Fitting a helical minibinder to an ACB domain

How does a small protein hold on to a surface where oily side chains sit among charged ones? Our target, an ACB domain-containing protein, presents phenylalanine, isoleucine, valine and leucine alongside acidic and basic residues. A binder has to cover the hydrophobic groups while leaving the charges either a partner or access to water.

The target sequence is: MSTELEKKFNLAVKYVQEGMAKDQYANSNKELTDDDRLLFYAFFKQATEGDVKGSQPYAIQFVARAKWDAWNKVKGMSKEDAMQQYVDLLTQMAPEWYSYEGLNKYK

The starting design, a minibinder of 89 residues, is: QEEYRRAFEDWRELNANEERVERIRARMPEEFRRALRAMARARTVEELDRAVERVMREAREHMTDPEDLRLALIQARHSRRILLRRFRQ

Structure prediction before any mutation:
């Protein structure tokens, strides 16, 4: 597992969790949809916890089921590949995310 | 921009409170669960919106803890966003 990839992944996670809504200079080319958030979630869980755990939530557990289903779709992806996919997805959506000064405290 | 920010905040709140939100749903009476099933079965946006309103009404009637109510309303609003994906085709 690459230490550089791991560092970049961790910064990407901080940007998505803390910075993306606050980055007023719009490093993004569009707003995140719920599908986009589910993809970030799925790659994050695969990268940090591996394959999906537990059973599919009941149909009336709408948010939990959507999250579990998204994670299940990336089952089998290596943790390193999931980190790369997370970073690539963020870079596609916010090409200059790495320059966001709100990340400096994590660098 | 405002819709993005609201959805992002809702997502964060639900992720931070996942177990509490699950416990809230589990304790609600049968009429609340019936409204959730109506959301699951909705075939139109109108049917979905009526079911969501019923879920929110049941939460307001039965929840005395303000934080539980706040989370239940966030969960209903975000569930609506998730379910609306069905109708975008």
């Amino acid at each position: 597992m690459s230490t550089e990839l791991e560092k970049k992944f961790n910064l990407a996670v901080k940007y998505v969790q803390e910075g993306m809504a606050k980055d007023q200079y719009a490093n993004s080319n569009k707003e995140l949809t719920d599908d986009d958030r589910l993809l970030f979630y799925a790659f994050f869980k695969q990268a940090t916890e591996g394959d999906v755990k537990g059973s599919q939530p009941y149909a009336i557990q709408f948010v939990a089921r959507a999250k579990w289903d998204a994670w299940n779709k990336v089952k089998g992806m290596s943790k390193e590949d999931a980190m790369q996919q997370y970073v690539d997805l963020l870079t596609q959506m916010a090409p200059e995310w790495y320059s966001y000064e709100g990340l400096n405290k994590y660098k | 921009q405002e819709e993005y920010r609201r959805a992002f905040e809702d997502w964060r709140e639900l992720n931070a409170n996942e177990e509490r939100v699950e416990r809230i749903r589990a304790r609600m009476p049968e009429e609340f669960r019936r409204a959730l099933r109506a959301m699951a079965r909705a075939r139109t946006v109108e049917e979905l919106d009526r079911a969501v309103e019923r879920v929110m009404r049941e939460a307001r009637e039965h929840m005395t803890d303000p934080e539980d109510l706040r989370l239940a309303l966030i969960q209903a609003r975000h569930s609506r966003r998730i379910l609306l994906r069905r109708f975008r085709q």

Every structure and binding effect described here is calculated, and none is measured. Each round mutates the current lead, the best design so far, and is compared with it.

What happens if we mutate L to Y at position 36, in the binder's second helix? The change is predicted to be severely damaging. Leucine rests against the target's I60, whereas the tyrosine variant cannot be placed reliably on the target. A rigid ring may be too large here, though there are no new contacts to confirm it. We keep leucine.

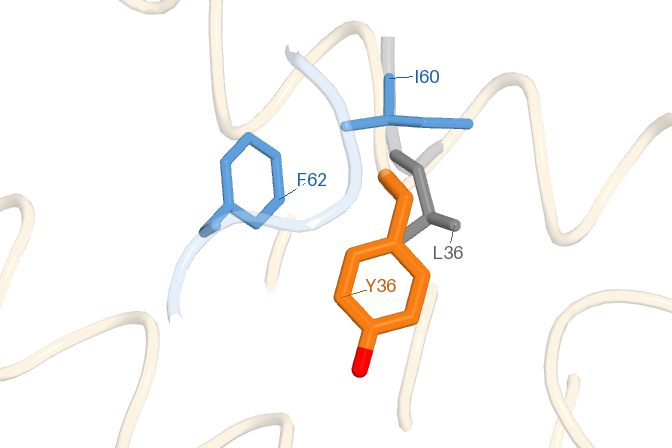
L to Y at position 36, overlaid on the earlier design's pose, with the old side chain gray, the new one orange and target I60 and F62 blue. Here and below, any dashes link polar atoms that lie close in one sampled model; some don't hold up in repeat predictions, and the text doesn't count them.

How about Q to S at position 1, at the binder's tip? This variant is predicted to bind better. Glutamine only grazes the target's E31, but serine hydrogen bonds to it, with a backbone hydrogen bond as well. The short polar residue probably helps fasten the end of the chain, and S1 joins the current lead.

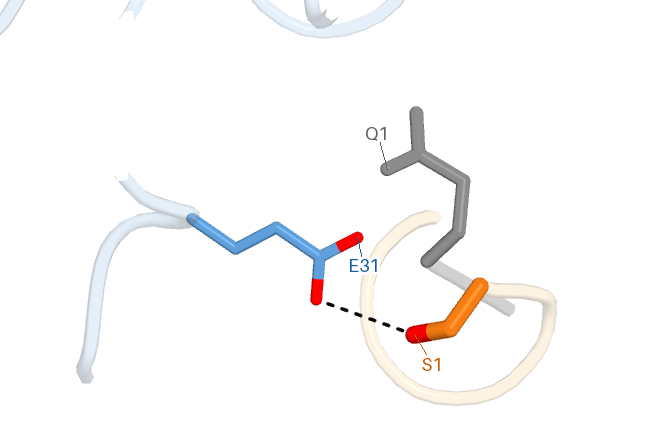
Q to S at position 1, beside target E31.

Does I to L at position 82, in the fourth helix, make a difference? It is disfavored by the calculation. Isoleucine lies against the target's A66, while leucine meets D34 and V63 instead. The two are equal in size but branch at different carbons, so shape is the likely cause. Isoleucine stays.

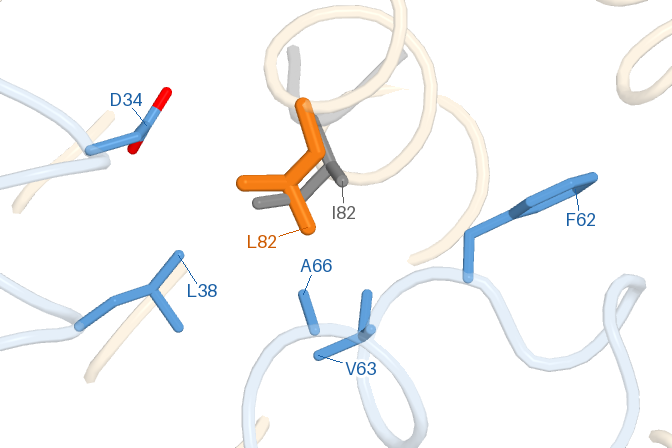
I to L at position 82, with target D34, V63 and A66.

What should we expect from Q to Y at position 75, on the same helix? It is predicted to be tolerated, with no clear gain. Glutamine hardly reaches the target's V63. Tyrosine packs against that valine and hydrogen bonds to the backbone of target I60, but the binder's H78 loses its own contact with V63, which may cancel the benefit. The current lead is unchanged.

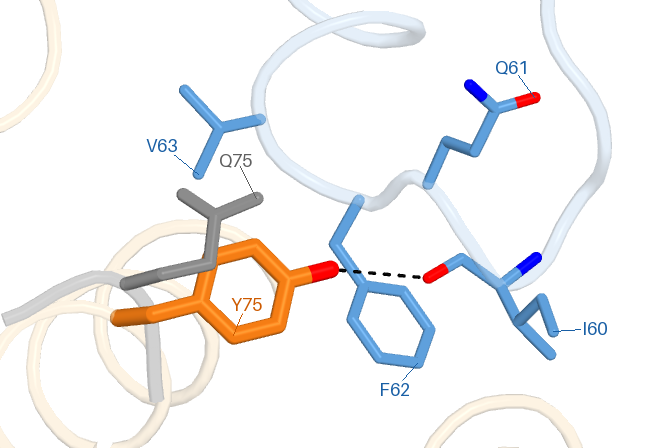
Q to Y at position 75, near target I60 through V63.

And L to F at position 83, also in the fourth helix? The calculation strongly disfavors it. Leucine sits against the target's F62, and with phenylalanine no dependable bound arrangement emerges. Two aromatic rings can pair well, but they need room and a suitable angle, which this spot may not offer.

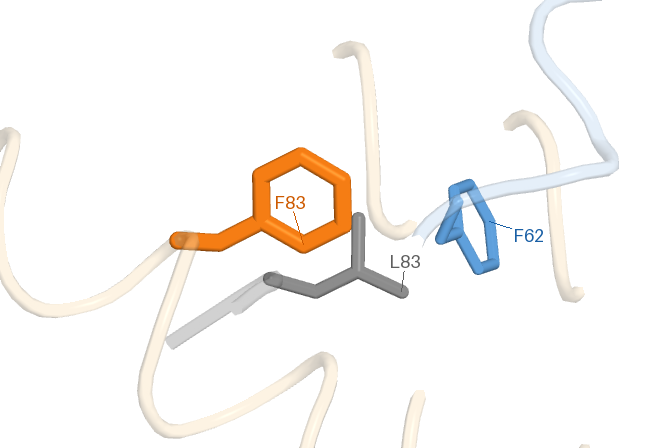
L to F at position 83, with target F62.

Turning to the first helix, what does N to Y at position 15 do? It is predicted to be very harmful. Asparagine hydrogen bonds to the target's K67, while the tyrosine variant yields no trustworthy model of the complex. Presumably the long ring cannot put its oxygen where the compact amide does, so we retain asparagine.

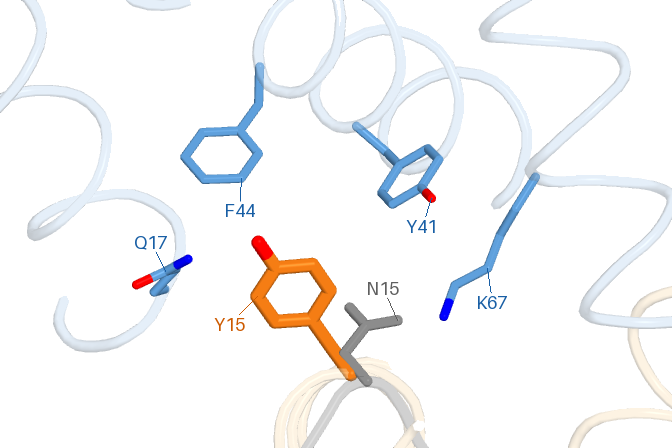
N to Y at position 15, among target Q17, Y41, F44 and K67.

How does L to V at position 83 compare? The variant is predicted to bind more weakly. Valine still touches the target's F62, and the binder's I82 and R85 even gain contacts with target F62 and D34, respectively. The contacts alone do not explain the loss, but with both a larger and a smaller residue disfavored, leucine appears to fit best.

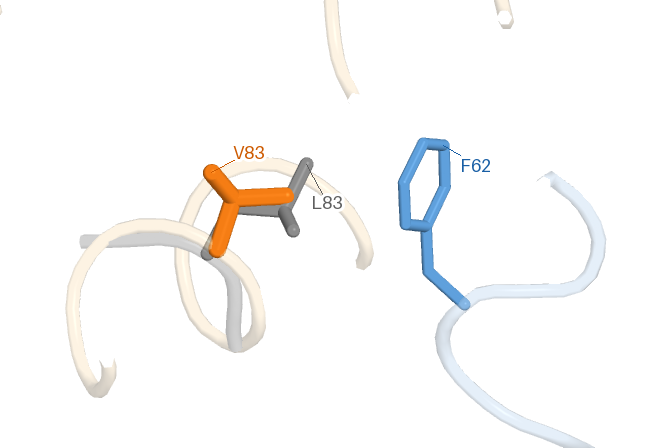
L to V at position 83, next to target F62.

What if we combine Q to Y at position 75 with I to L at position 82? The pair is predicted to be harmless but no improvement, and neither is carried forward. Tyrosine now hydrogen bonds to the backbone of target I60 and F62 and lies against F62 and V63. Leucine again trades target A66 for D34 and V63, and the binder's H78 leaves V63. Since leucine alone is disfavored, tyrosine seems to offset its cost.

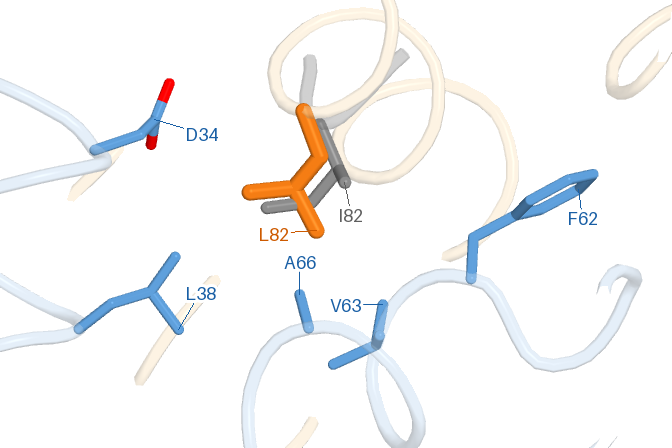
I to L at position 82 in the double mutant, with target D34, V63 and A66.

What follows from Y to S at position 4, early in the first helix? This mutation is predicted to be advantageous and enters the current lead. Tyrosine touches the target's A21, E31 and L32, whereas serine touches only E31. Meanwhile the binder's W11 gains a hydrogen bond to target D34 and loses contact with Y41, and the binder's I82 parts from target A66. A small residue may let the helix settle more comfortably, even though it covers less surface itself.

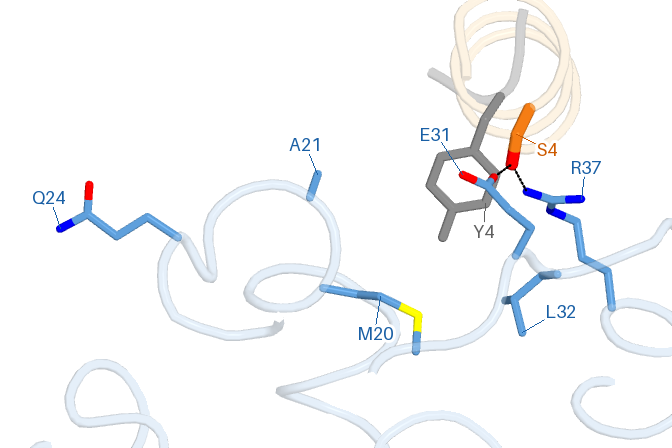
Y to S at position 4, with target A21, E31 and L32.

Does R to L at position 25, farther along that helix, matter? Predicted binding is about the same, so arginine stays. Arginine leans on the target's Q61, which leucine only brushes. The binder's W11, L14 and I82 pick up contacts with target Y41, V63 and A66, respectively, but W11 gives up its hydrogen bond to D34. These shifts seem to balance.

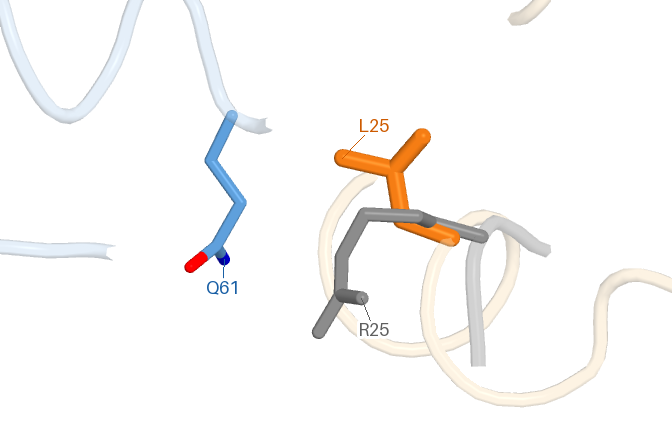
R to L at position 25, beside target Q61.

What about S to L at position 4? It is predicted to be highly damaging. Serine fits against the target's E31, but the leucine variant has no convincing docked structure. Given that tyrosine also ranks below serine, a bulky side chain probably sits poorly beside this acidic loop residue.

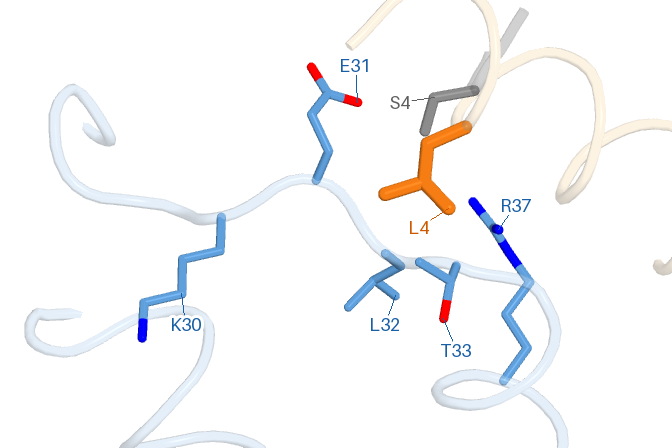
S to L at position 4, overlaid on the earlier design's pose, near target E31, L32 and R37.

With the binder's S4 in place, how does Q to Y at position 75 fare? The calculation is again indifferent. In place of glutamine's faint contact with target V63, tyrosine packs against F62 and V63 and hydrogen bonds to the backbone of I60 and F62. The contacts do not reveal why this earns nothing, and the current lead keeps glutamine.

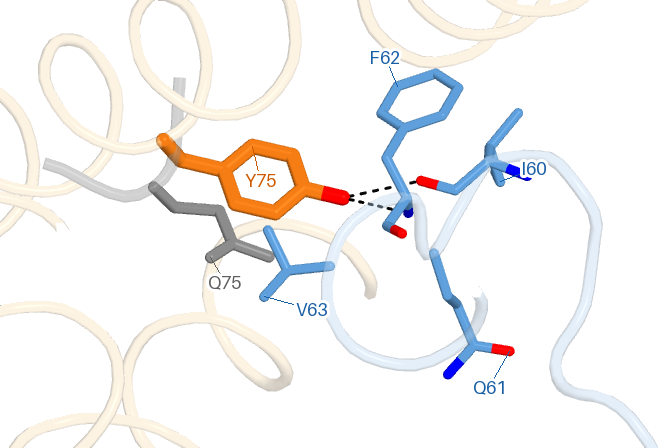
Q to Y at position 75, alongside target I60, Q61, F62 and V63.

What comes of pairing S to Y at position 4 with E to R at position 9, both in the first helix? The variant is predicted to bind worse and is set aside. Tyrosine adds target L32 to the E31 contact and the binder's I82 regains target A66, but the hydrogen bond from binder W11 to target D34 disappears. Neither residue at position 9 makes lasting contact. The earlier comparison of tyrosine with serine points to position 4, although the charge reversal could contribute.

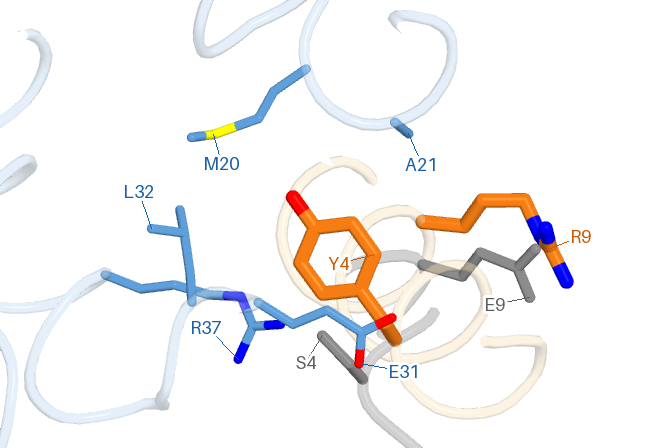
S to Y at position 4 and E to R at position 9, with target A21, E31 and L32.

How does the second helix take L to M at position 36? The mutation is disfavored by the calculation. Methionine keeps leucine's contact with target I60 and also reaches F62, while the binder's I82 regains target A66. Added contacts cannot account for a loss, but holding a flexible side chain still may cost more than they return. Leucine remains.

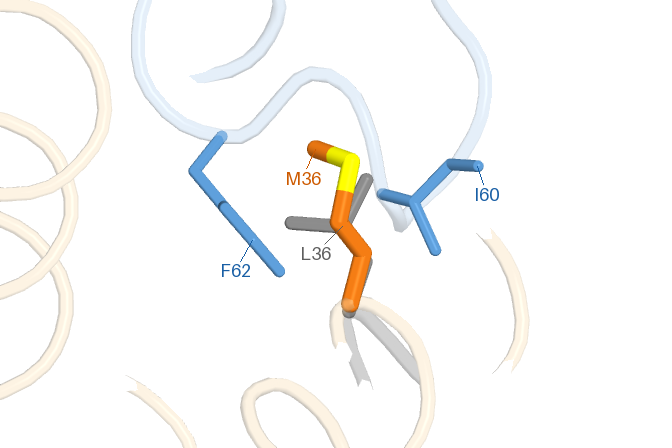
L to M at position 36, beside target I60 and F62.

What do R to L at position 25 and Q to Y at position 75 do together? The double mutant is predicted to bind more tightly and becomes the current lead. Leucine takes over arginine's packing against target Q61. Tyrosine, where glutamine scarcely met the target, covers F62 and V63 and hydrogen bonds to the backbone of I60 and F62. The binder's W11, L36 and I82 gain target Y41, F62 and A66, respectively, while W11 loses its bond to D34 and binder H78 loses V63. Each mutation alone is neutral on the same background, so the gain belongs to the pair, perhaps because both engage one short stretch of the target.

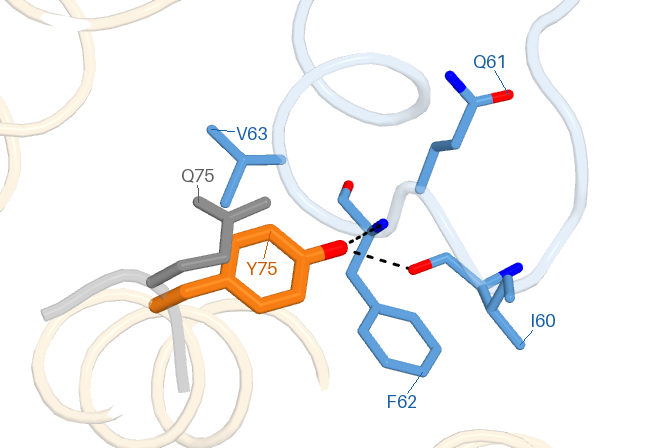
Q to Y at position 75 in the double mutant, with target I60 through V63.

Where does N to V at position 15 leave us? With a design predicted to bind far worse. Valine's side chain cannot make asparagine's hydrogen bond and hardly reaches target K67, and the salt bridge from binder E18 to that lysine also vanishes. As with tyrosine here, the likely lesson is that K67 needs a compact polar partner. We keep asparagine.

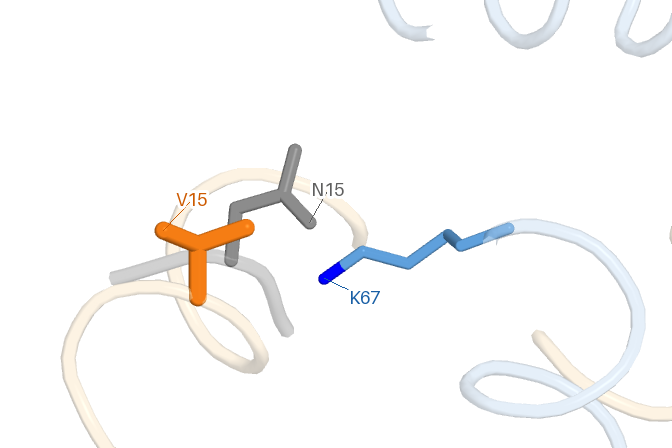
N to V at position 15, beside target K67.

What is the effect of W to D at position 11, in the first helix, with R to F at position 33, in the second? The combination is predicted to be very harmful and is not kept. Tryptophan spans the target's R37, L38, Y41 and K67, whereas aspartate offers only a salt bridge to K67. Phenylalanine settles against target I60, which arginine just skims. Elsewhere, binder E18 loses its salt bridge, L25 leaves target Q61, S4 trades target E31 for a hydrogen bond to R37, and binder H78 and I82 meet target V63. Losing the broad ring is a plausible cause, but neither mutation is tested alone.

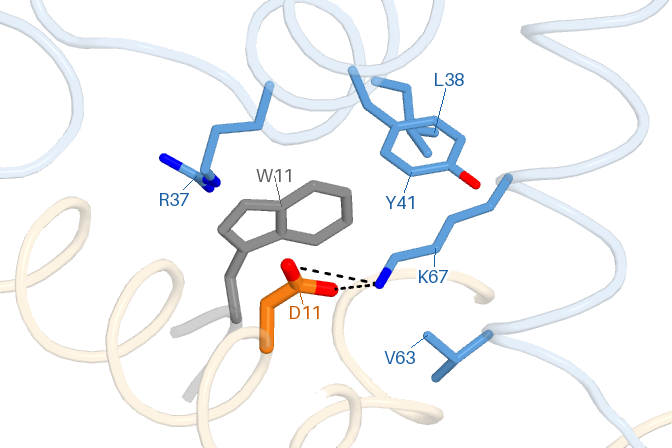
W to D at position 11, with target R37, L38, Y41 and K67.

The best design overall carries Q to S at position 1, Y to S at position 4, R to L at position 25 and Q to Y at position 75. It is predicted to bind far better than the start, and its interface is modelled with confidence.

Its sequence is: SEESRRAFEDWRELNANEERVERILARMPEEFRRALRAMARARTVEELDRAVERVMREAREHMTDPEDLRLALIYARHSRRILLRRFRQ

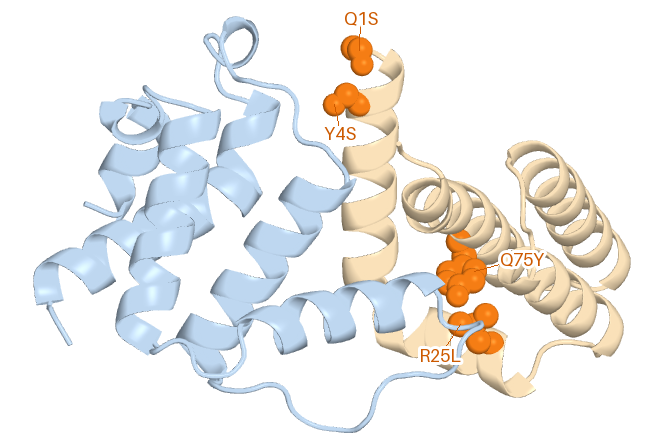
The whole final complex, with the target pale blue, the binder pale orange and side chains that differ from the start as orange spheres.

So what does this target want from a binder? Around its I60, F62 and A66, the predictions favor closely fitted aliphatic side chains: the binder's L36, I82 and L83, with M39, A40 and S79 also surrounding F62. They favor binder L25 and Y75 as a pair along target I60 through V63, the tyrosine supplying both packing and backbone hydrogen bonds. At target K67, the preferred arrangement is a broad ring from binder W11, a short amide from N15 and a negative charge from E18. Small polar residues at binder positions 1 and 4 suit target E31, and in the model binder R85 and R88 form salt bridges with target D35.

The predictions argue against bulk at position 4, aromatic rings at 15, 36 and 83, and taking away the lysine's polar partners. Even conservative hydrophobic swaps at 36, 82 and 83 are disfavored on their own, which suggests that fit matters more here than touching extra residues.